Editing a nanobody against a TipAS antibiotic-recognition domain-containing protein

The target is a TipAS antibiotic-recognition domain-containing protein from Lachnospiraceae.

Target sequence, possibly a single domain: MKNGKKHYIKTVSSEEMQKGYAKVVEWYGGKEQFLSVANNPISKEAAESYNQQFDNLLYKLAAKKVCSPDSSEVRELVSEYGFLMKQLSQIKKEHGLMVAQAQYYRNEKIKPMIDEKYGNGTAEFFAQAFEAFYKDK

Starting nanobody, numbered sequentially along the chain: QVQLQESGGGLVQPGGSLRLSCAASGTPYSPPVMGWYRQAPGKERELVASILGDDDTVYAESVEGRFTISRDNVKNTLYLQMNSLKPEDTAMYYCRDIFFSSWGQGTQVTVSS

Structure prediction before any mutation:
């Protein structure tokens, strides 16, 4: 390992530095862990494999949109997605990332794209499913 | 699945400014962490700036106060505003989705008299 030692320090005001590190601390536990990930990317082949697995899970989740977003079948798929995200990202907890994904699916420019790919109402269903699973975490 | 396309590089005199753009498209998820890296001839690729979400930013010491990273989630576009450019900033600049190791093709920045 040959990273994490240099030019990662923000020297702007203390308030902006604190805002700049909130997600670094929450998602990675600190600056050194973040730098380790940022400077040691996984291989292209591994990334492609993860992308296929995420896409497959989203198709499976979309197929369950007739179910409650809090049903056991849906929770299992969301849990599997979160676990893959945690493994890929090497983060301590996927909570913040998954909440951000739920908000993404509710964006008015994004919803039509998701619904075109996976069917009407799917973007909102994804958002509800991620929220239902992560609201208590 | 993220497709990344950098633009905005060019030749500029010392003290000048450039704004780099990175369009991200084709993904059913928002990349939660994006970054700009650069590689000068004969040197290792180094992290220049990163943004977590759309507001938490981190910079390399060598560019602090001169470069600003930002992101437009509606356009799925990452920006790097580079001011007070120095010859030492000459490099190929790459945007990257840090989580999925996706790289763009890069855009050349050359700072020369």
């Amino acid at each position: 390992m040959k990273n994490g030692k240099k030019h990662y320090i923000k020297t702007v005001s203390s308030e902006e530095m604190q805002k700049g590190y909130a997600k670094v601390v929450e998602w990675y536990g600190g600056k050194e862990q973040f730098l380790s990930v940022a400077n040691n990317p996984i291989s292209k082949e591994a990334a492609e494999s993860y992308n296929q697995q995420f896409d497959n899970l989203l198709y499976k989740l979309a197929a369950k949109k007739v179910c409650s977003p809090d049903s056991s079948e849906v929770r299992e798929l969301v849990s599997e997605y979160g676990f893959l995200m945690k493994q890929l990202s090497q983060i301590k907890k996927e909570h913040g990332l998954m909440v951000a994904q739920a908000q993404y699916y509710r964006n008015e420019k994004i919803k039509p794209m998701i619904d075109e790919k996976y069917g009407n109402g799917t973007a909102e269903f994804f958002a509800q499913a991620f929220e239902a699973f992560y609201k208590d975490k | 699945q993220v497709q990344l396309q950098e633009s905005g590089g060019g030749l500029v005199q010392p003290g000048g400014s450039l704004r780099l753009s990175c369009a991200a498209s084709g993904t059913p998820y928002s990349p939660p962490v994006m970054g700009w890296y650069r590689q000068a001839p004969g040197k290792e690729r180094e992290l220049v700036a990163s943004i977590l979400g759309d507001d938490d930013t981190v910079y390399a010491e060598s560019v602090e106060g001169r470069f600003t990273i930002s992101r437009d989630n509606v356009k799925n576009t990452l920006y790097l505003q580079m001011n007070s450019l120095k010859p030492e900033d000459t490099a190929m600049y790459y945007c990257r989705d840090i989580f999925f190791s996706s790289w763009g093709q890069g855009t050349q920045v050359t700072v020369s008299s």

All structures and changes in binding here come from computation, with nothing measured.

1. What does P32->L in the binder's CDR1 do? Prediction: affinity is higher than for the starting design, and this becomes the incumbent, the design on which edits build. Proline rests against target W27 and L97, while leucine meets L97 and A100. Binder P31 also gains target Y104, and the backbone of binder F100 bonds to target N51. Leucine may suit this nonpolar patch while freeing the loop from proline's constraint.

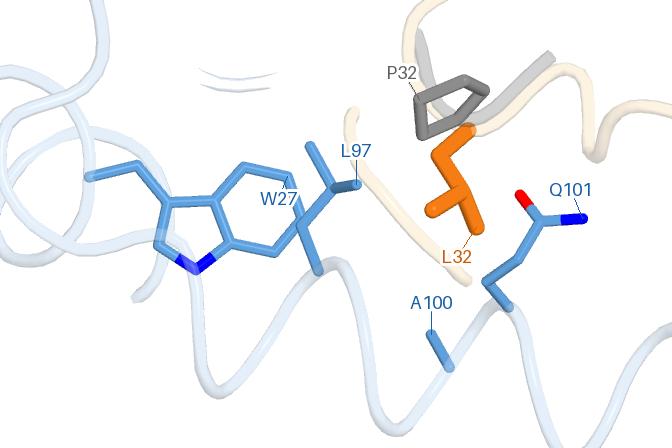
P32->L beside target W27, L97 and A100, with the old side chain gray, the new one orange and target residues blue. The close-ups each come from a single predicted structure, whose polar contacts are dashed; some don't hold up in repeat predictions, and the text doesn't count them.

2. How does V58->L in CDR2 fare? Prediction: affinity is lower, so valine stays. The side chain keeps target F34 but trades K31 and L35 for Y21 and V24, and binder P31 and F100 lose their recent gains. The extra bulk may nudge the other loops out of place.

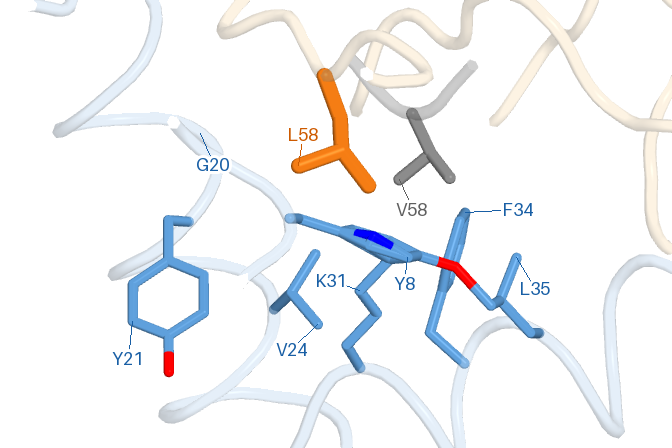
V58->L among target Y21, V24, K31, F34 and L35.

3. What follows from Y29->F in CDR1? Prediction: affinity is about the same, and the incumbent stands. Tyrosine hydrogen-bonds to the target backbone at N51 and D55 and touches target F54 and L58. Phenylalanine, lacking the hydroxyl, simply lies against N51 and F54, which suggests those bonds add little overall.

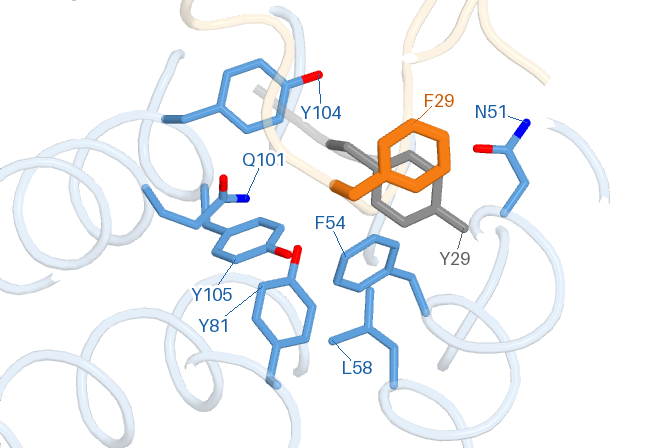
Y29->F near target N51, F54 and L58.

4. What about P28->Y/T57->V, in CDR1 and CDR2? Prediction: the pair gives higher affinity and is carried forward. Binder residue 28 moves from target L58 and Y118 to M113, I114 and K117, keeping its backbone bond to Y105. Binder residue 57 only grazes the target either way. An aromatic ring covering nonpolar side chains and a lysine stem is a plausible cause, though this round does not separate the edits.

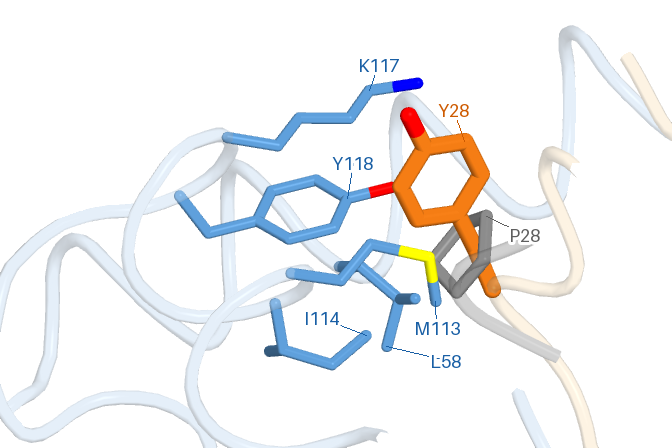
P28->Y with target L58, M113, I114, K117 and Y118.

5. What happens with the reversal L32->P? Prediction: affinity is far lower, and leucine remains. Proline keeps target L97 and adds W27, but binder Y29, Y37 and L47 lose their packing against target F54, P41 and N39, respectively. As in round 1, the rigid ring seems to affect how the wider interface sits.

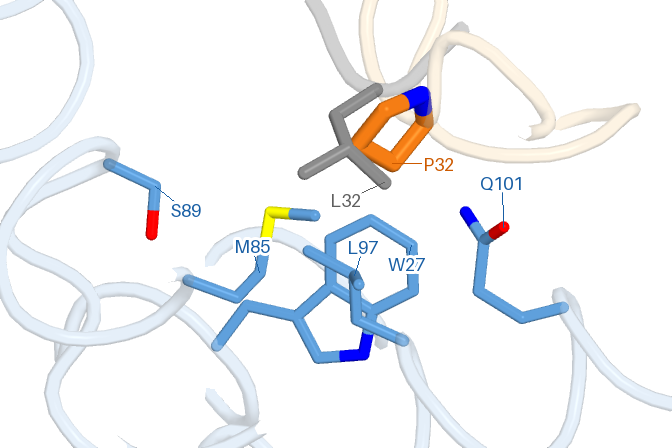
L32->P beside target W27 and L97.

6. Does I98->V in CDR3 matter? Prediction: much lower affinity, so isoleucine is retained. It lies against target P41 and shares a backbone hydrogen bond with I42, whereas valine makes no lasting contact. One carbon of extra reach apparently helps hold CDR3 against the target.

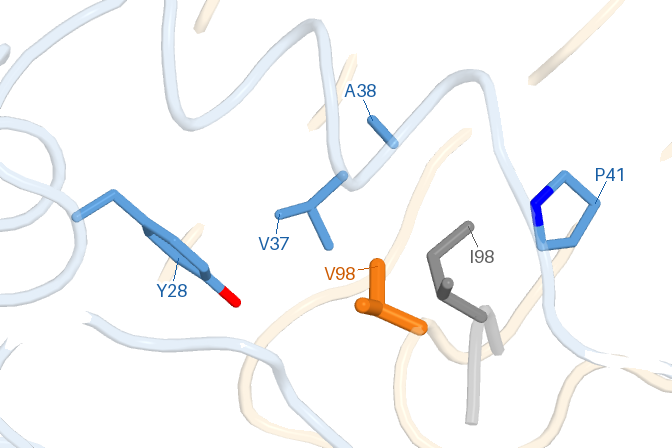
I98->V near target V37, A38 and P41.

7. How does Y28->F/P31->V/L52->M/S101->V, spanning all three CDRs, compare? Prediction: affinity is far lower, and the set is dropped. Binder positions 31 and 52 keep their partners, and V101 gains the target stretch from P41 to K44. However, the nanobody shifts, its F28 leaves the target's M113 patch, and its T27 and S30 lose hydrogen bonds to target Y104 and Q101. The CDR1 losses probably outweigh the gains, but no single edit can be blamed.

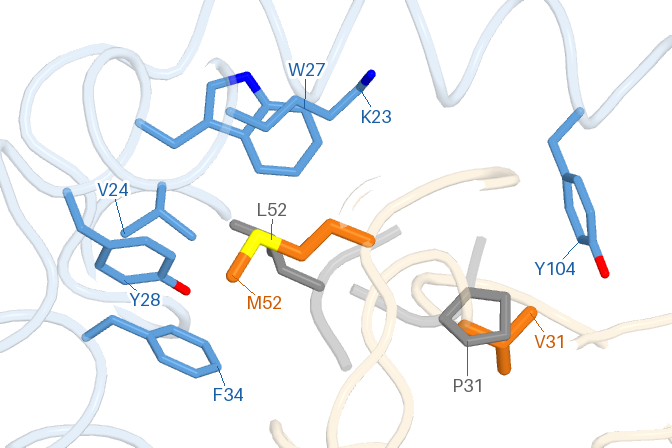
L52->M and P31->V with target K23, W27, F34 and Y104.

8. What comes of T27->L/Y28->N in CDR1? Prediction: lower affinity leaves the incumbent in place. The binder repositions, and its residue 27 gives up both hydrogen bonds to target Y104. Asparagine bonds to target N51 and K117 but abandons tyrosine's packing against M113 and I114. New polar contacts seem not to repay these combined losses.

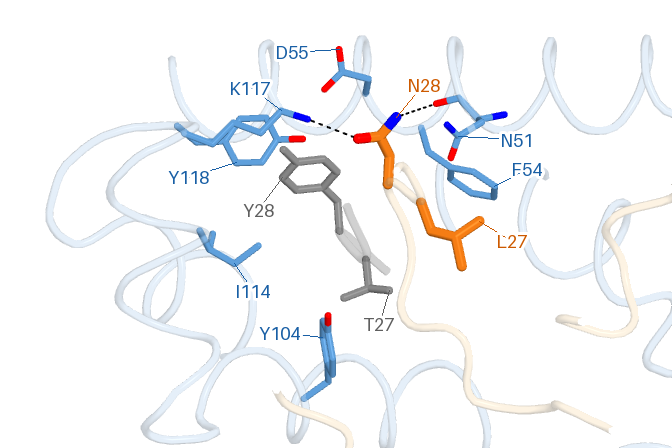
T27->L/Y28->N among target N51, Y104, I114 and K117.

9. What is the effect of F99->M in CDR3? Prediction: affinity is higher, and methionine joins the incumbent. Phenylalanine touches target V37, L88 and S89; methionine touches M85, S89 and L97. Binder L32 and V33 also pick up target A100 and W27. A flexible hydrophobic chain may fit between these helices more easily than a rigid ring.

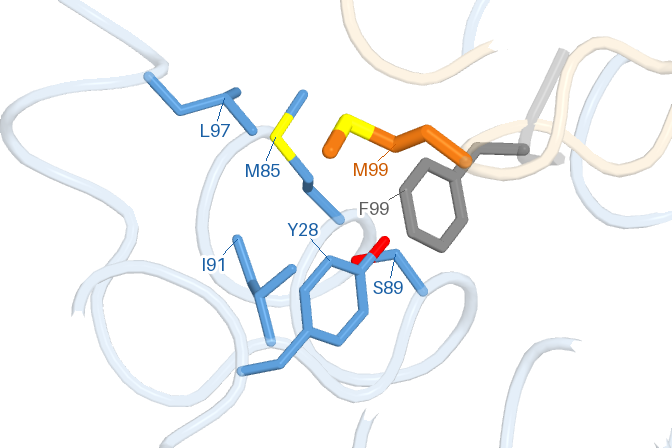
F99->M near target M85, S89 and L97, with the old binder laid onto the new pose.

10. Where does Y28->F/L52->A/V57->T/M99->F lead? Prediction: to far lower affinity, so none is kept. In a shifted pose, binder F28 again leaves the target's M113 patch, and F99 lacks methionine's contact with target M85. Alanine retains only target K23 from leucine's broad footprint, while binder residue 57 stays peripheral. Several losses of hydrophobic packing may add up.

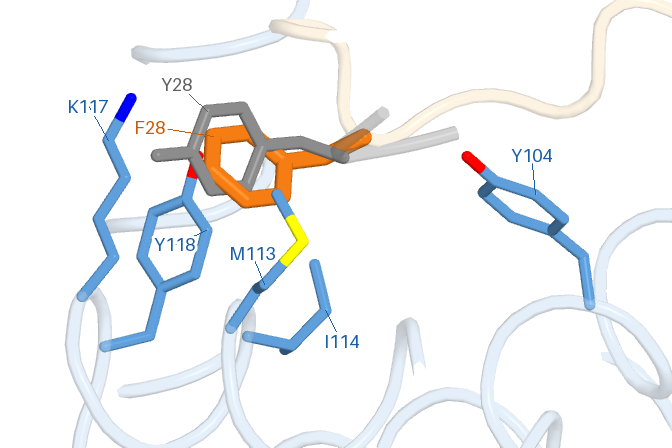
Y28->F with target Y104, M113, I114 and K117.

11. What does L32->R/I98->V do? Prediction: affinity ends up much lower, and the incumbent holds. Arginine keeps target W27 and L97 but loses A100, and valine loses isoleucine's current partner, target F34. A charge on a nonpolar patch is plausibly costly, but valine alone fares badly in round 6, so arginine's share is uncertain.

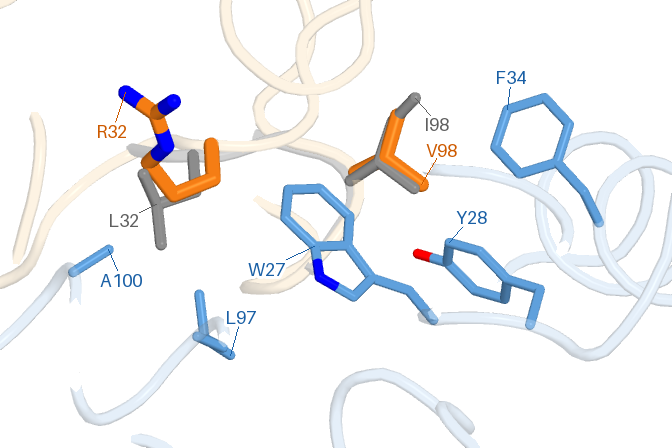
L32->R/I98->V beside target W27, F34, L97 and A100.

12. How does Y29->L/L32->M/S50->Y/F100->L fare? Prediction: the set has lower affinity and is discarded. Binder M32 preserves leucine's contacts, and Y50 in CDR2 adds target A38. But binder L29 loses target L58, and L100 in CDR3 gives up target F54, M85 and L88. Leucine may be too short at position 100, although the other edits cloud that reading.

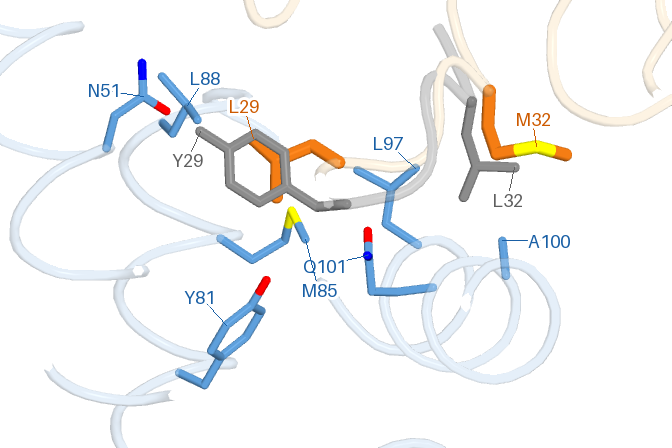
Y29->L and L32->M with target N51, M85, L97 and A100.

13. What about T27->L/P31->I/L52->A/F100->R? Prediction: affinity is higher, and all four edits enter the incumbent. Like phenylalanine, arginine lies along target F54 and M85; it loses L88 but adds side-chain hydrogen bonds to N51 and Y81. Binder L27 keeps only the backbone bond to target Y104, I31 has no stable partner, and A52 merely brushes target K23, V24 and W27. Arginine's long stem and polar tip offer the likeliest explanation, though it is never tried alone.

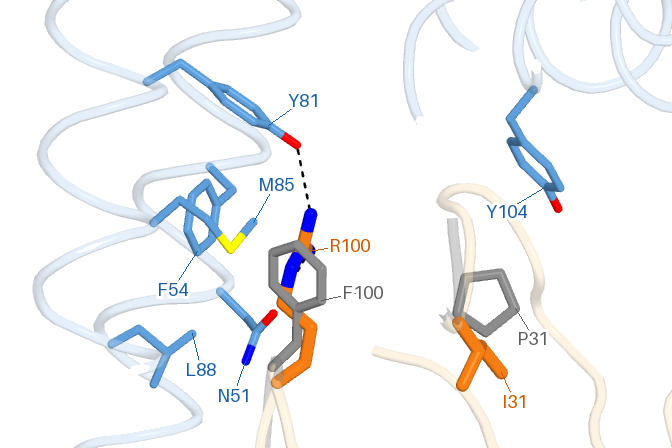
F100->R and P31->I among target N51, F54, Y81, M85 and Y104.

14. What follows from Y29->F/V33->N/S50->A/V58->A, across CDR1 and CDR2? Prediction: affinity is far lower, so the incumbent is unchanged. Binder V33 sits against target W27 and F34, which asparagine only skims, and A50 loosens serine's contact with F34. Binder positions 29 and 58 lose already faint contacts, and the pose moves. A polar amide may suit this aromatic surface poorly, but its effect is not isolated.

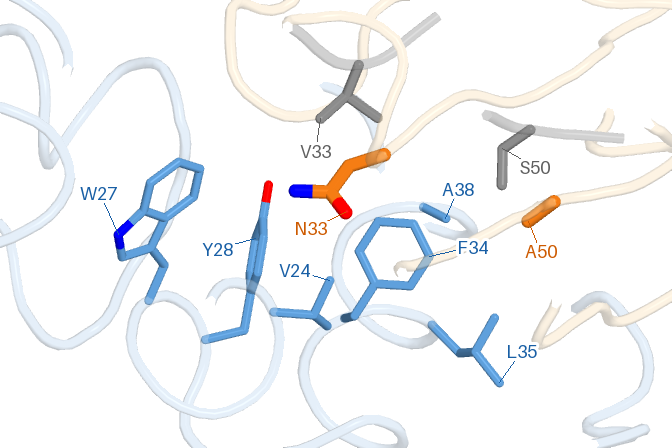
V33->N and S50->A near target W27, Y28 and F34.

15. What does Y28->F do on its own? Prediction: much lower affinity, and tyrosine stays. The ring moves from target M113, I114 and K117 to D55 and L58. As the binder shifts, its L27 and S30 lose backbone bonds to target Y104 and Q101. The hydroxyl appears to help position the ring, yet it shows no hydrogen bond of its own, so the contacts do not explain how.

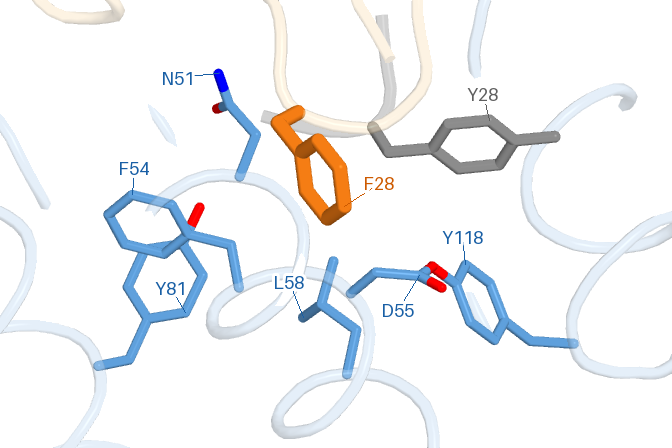
Y28->F near target D55, L58 and Y118, with the old binder laid onto the new pose.

16. How does Y28->K/R96->S, in CDR1 and CDR3, compare? Prediction: affinity is far lower, and neither edit is adopted. Lysine replaces tyrosine's packing with a positive charge close to target K117, which probably repels it. Serine loses arginine's hydrogen bond to the target A38 backbone and its contact with P41. The pose shifts, and either edit could contribute.

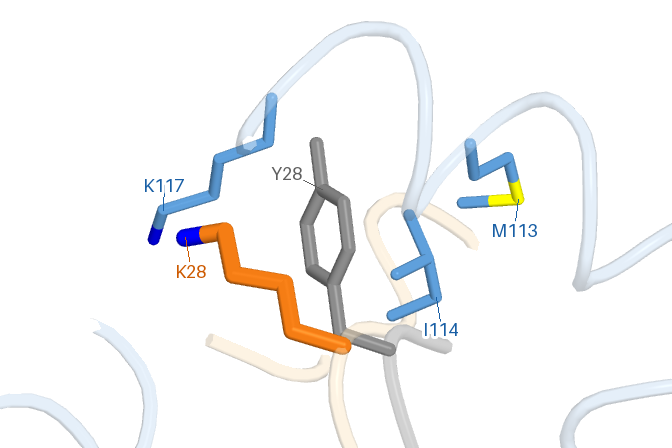
Y28->K beside target M113, I114 and K117.

The best design is the incumbent from round 13, carrying T27->L/P28->Y/P31->I/P32->L/L52->A/T57->V/F99->M/F100->R. Its interface is modelled with confidence, and its predicted affinity is far higher than the starting design's.

Final sequence: QVQLQESGGGLVQPGGSLRLSCAASGLYYSILVMGWYRQAPGKERELVASIAGDDDVVYAESVEGRFTISRDNVKNTLYLQMNSLKPEDTAMYYCRDIMRSSWGQGTQVTVSS

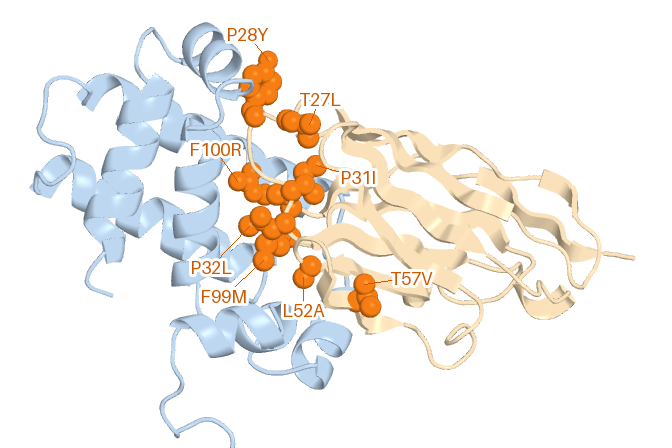
The final complex, with the target pale blue, the binder pale orange and side chains that differ from the start as orange spheres.

The predictions favor a binder that holds this target mainly through CDR1 and CDR3. In CDR1, they favor tyrosine at 28 against target M113, I114 and K117, leucine at 32 against target W27, L97 and A100, and backbone bonds to target Q101 and Y104. In CDR3, they favor isoleucine at 98 and flexible methionine at 99. Evidence from combined edits also supports arginine at 100 reaching target N51 and Y81, and keeping binder V33 and R96. Binder position 29 can spare its hydroxyl, and 52 can be small in the right company.

On the same predictions, the binder should avoid phenylalanine at 28, proline at 32, leucine at 58 and valine at 98. Positive charges at 28 or 32 and a polar residue at 33 also look unfavorable, though these appear only alongside other edits.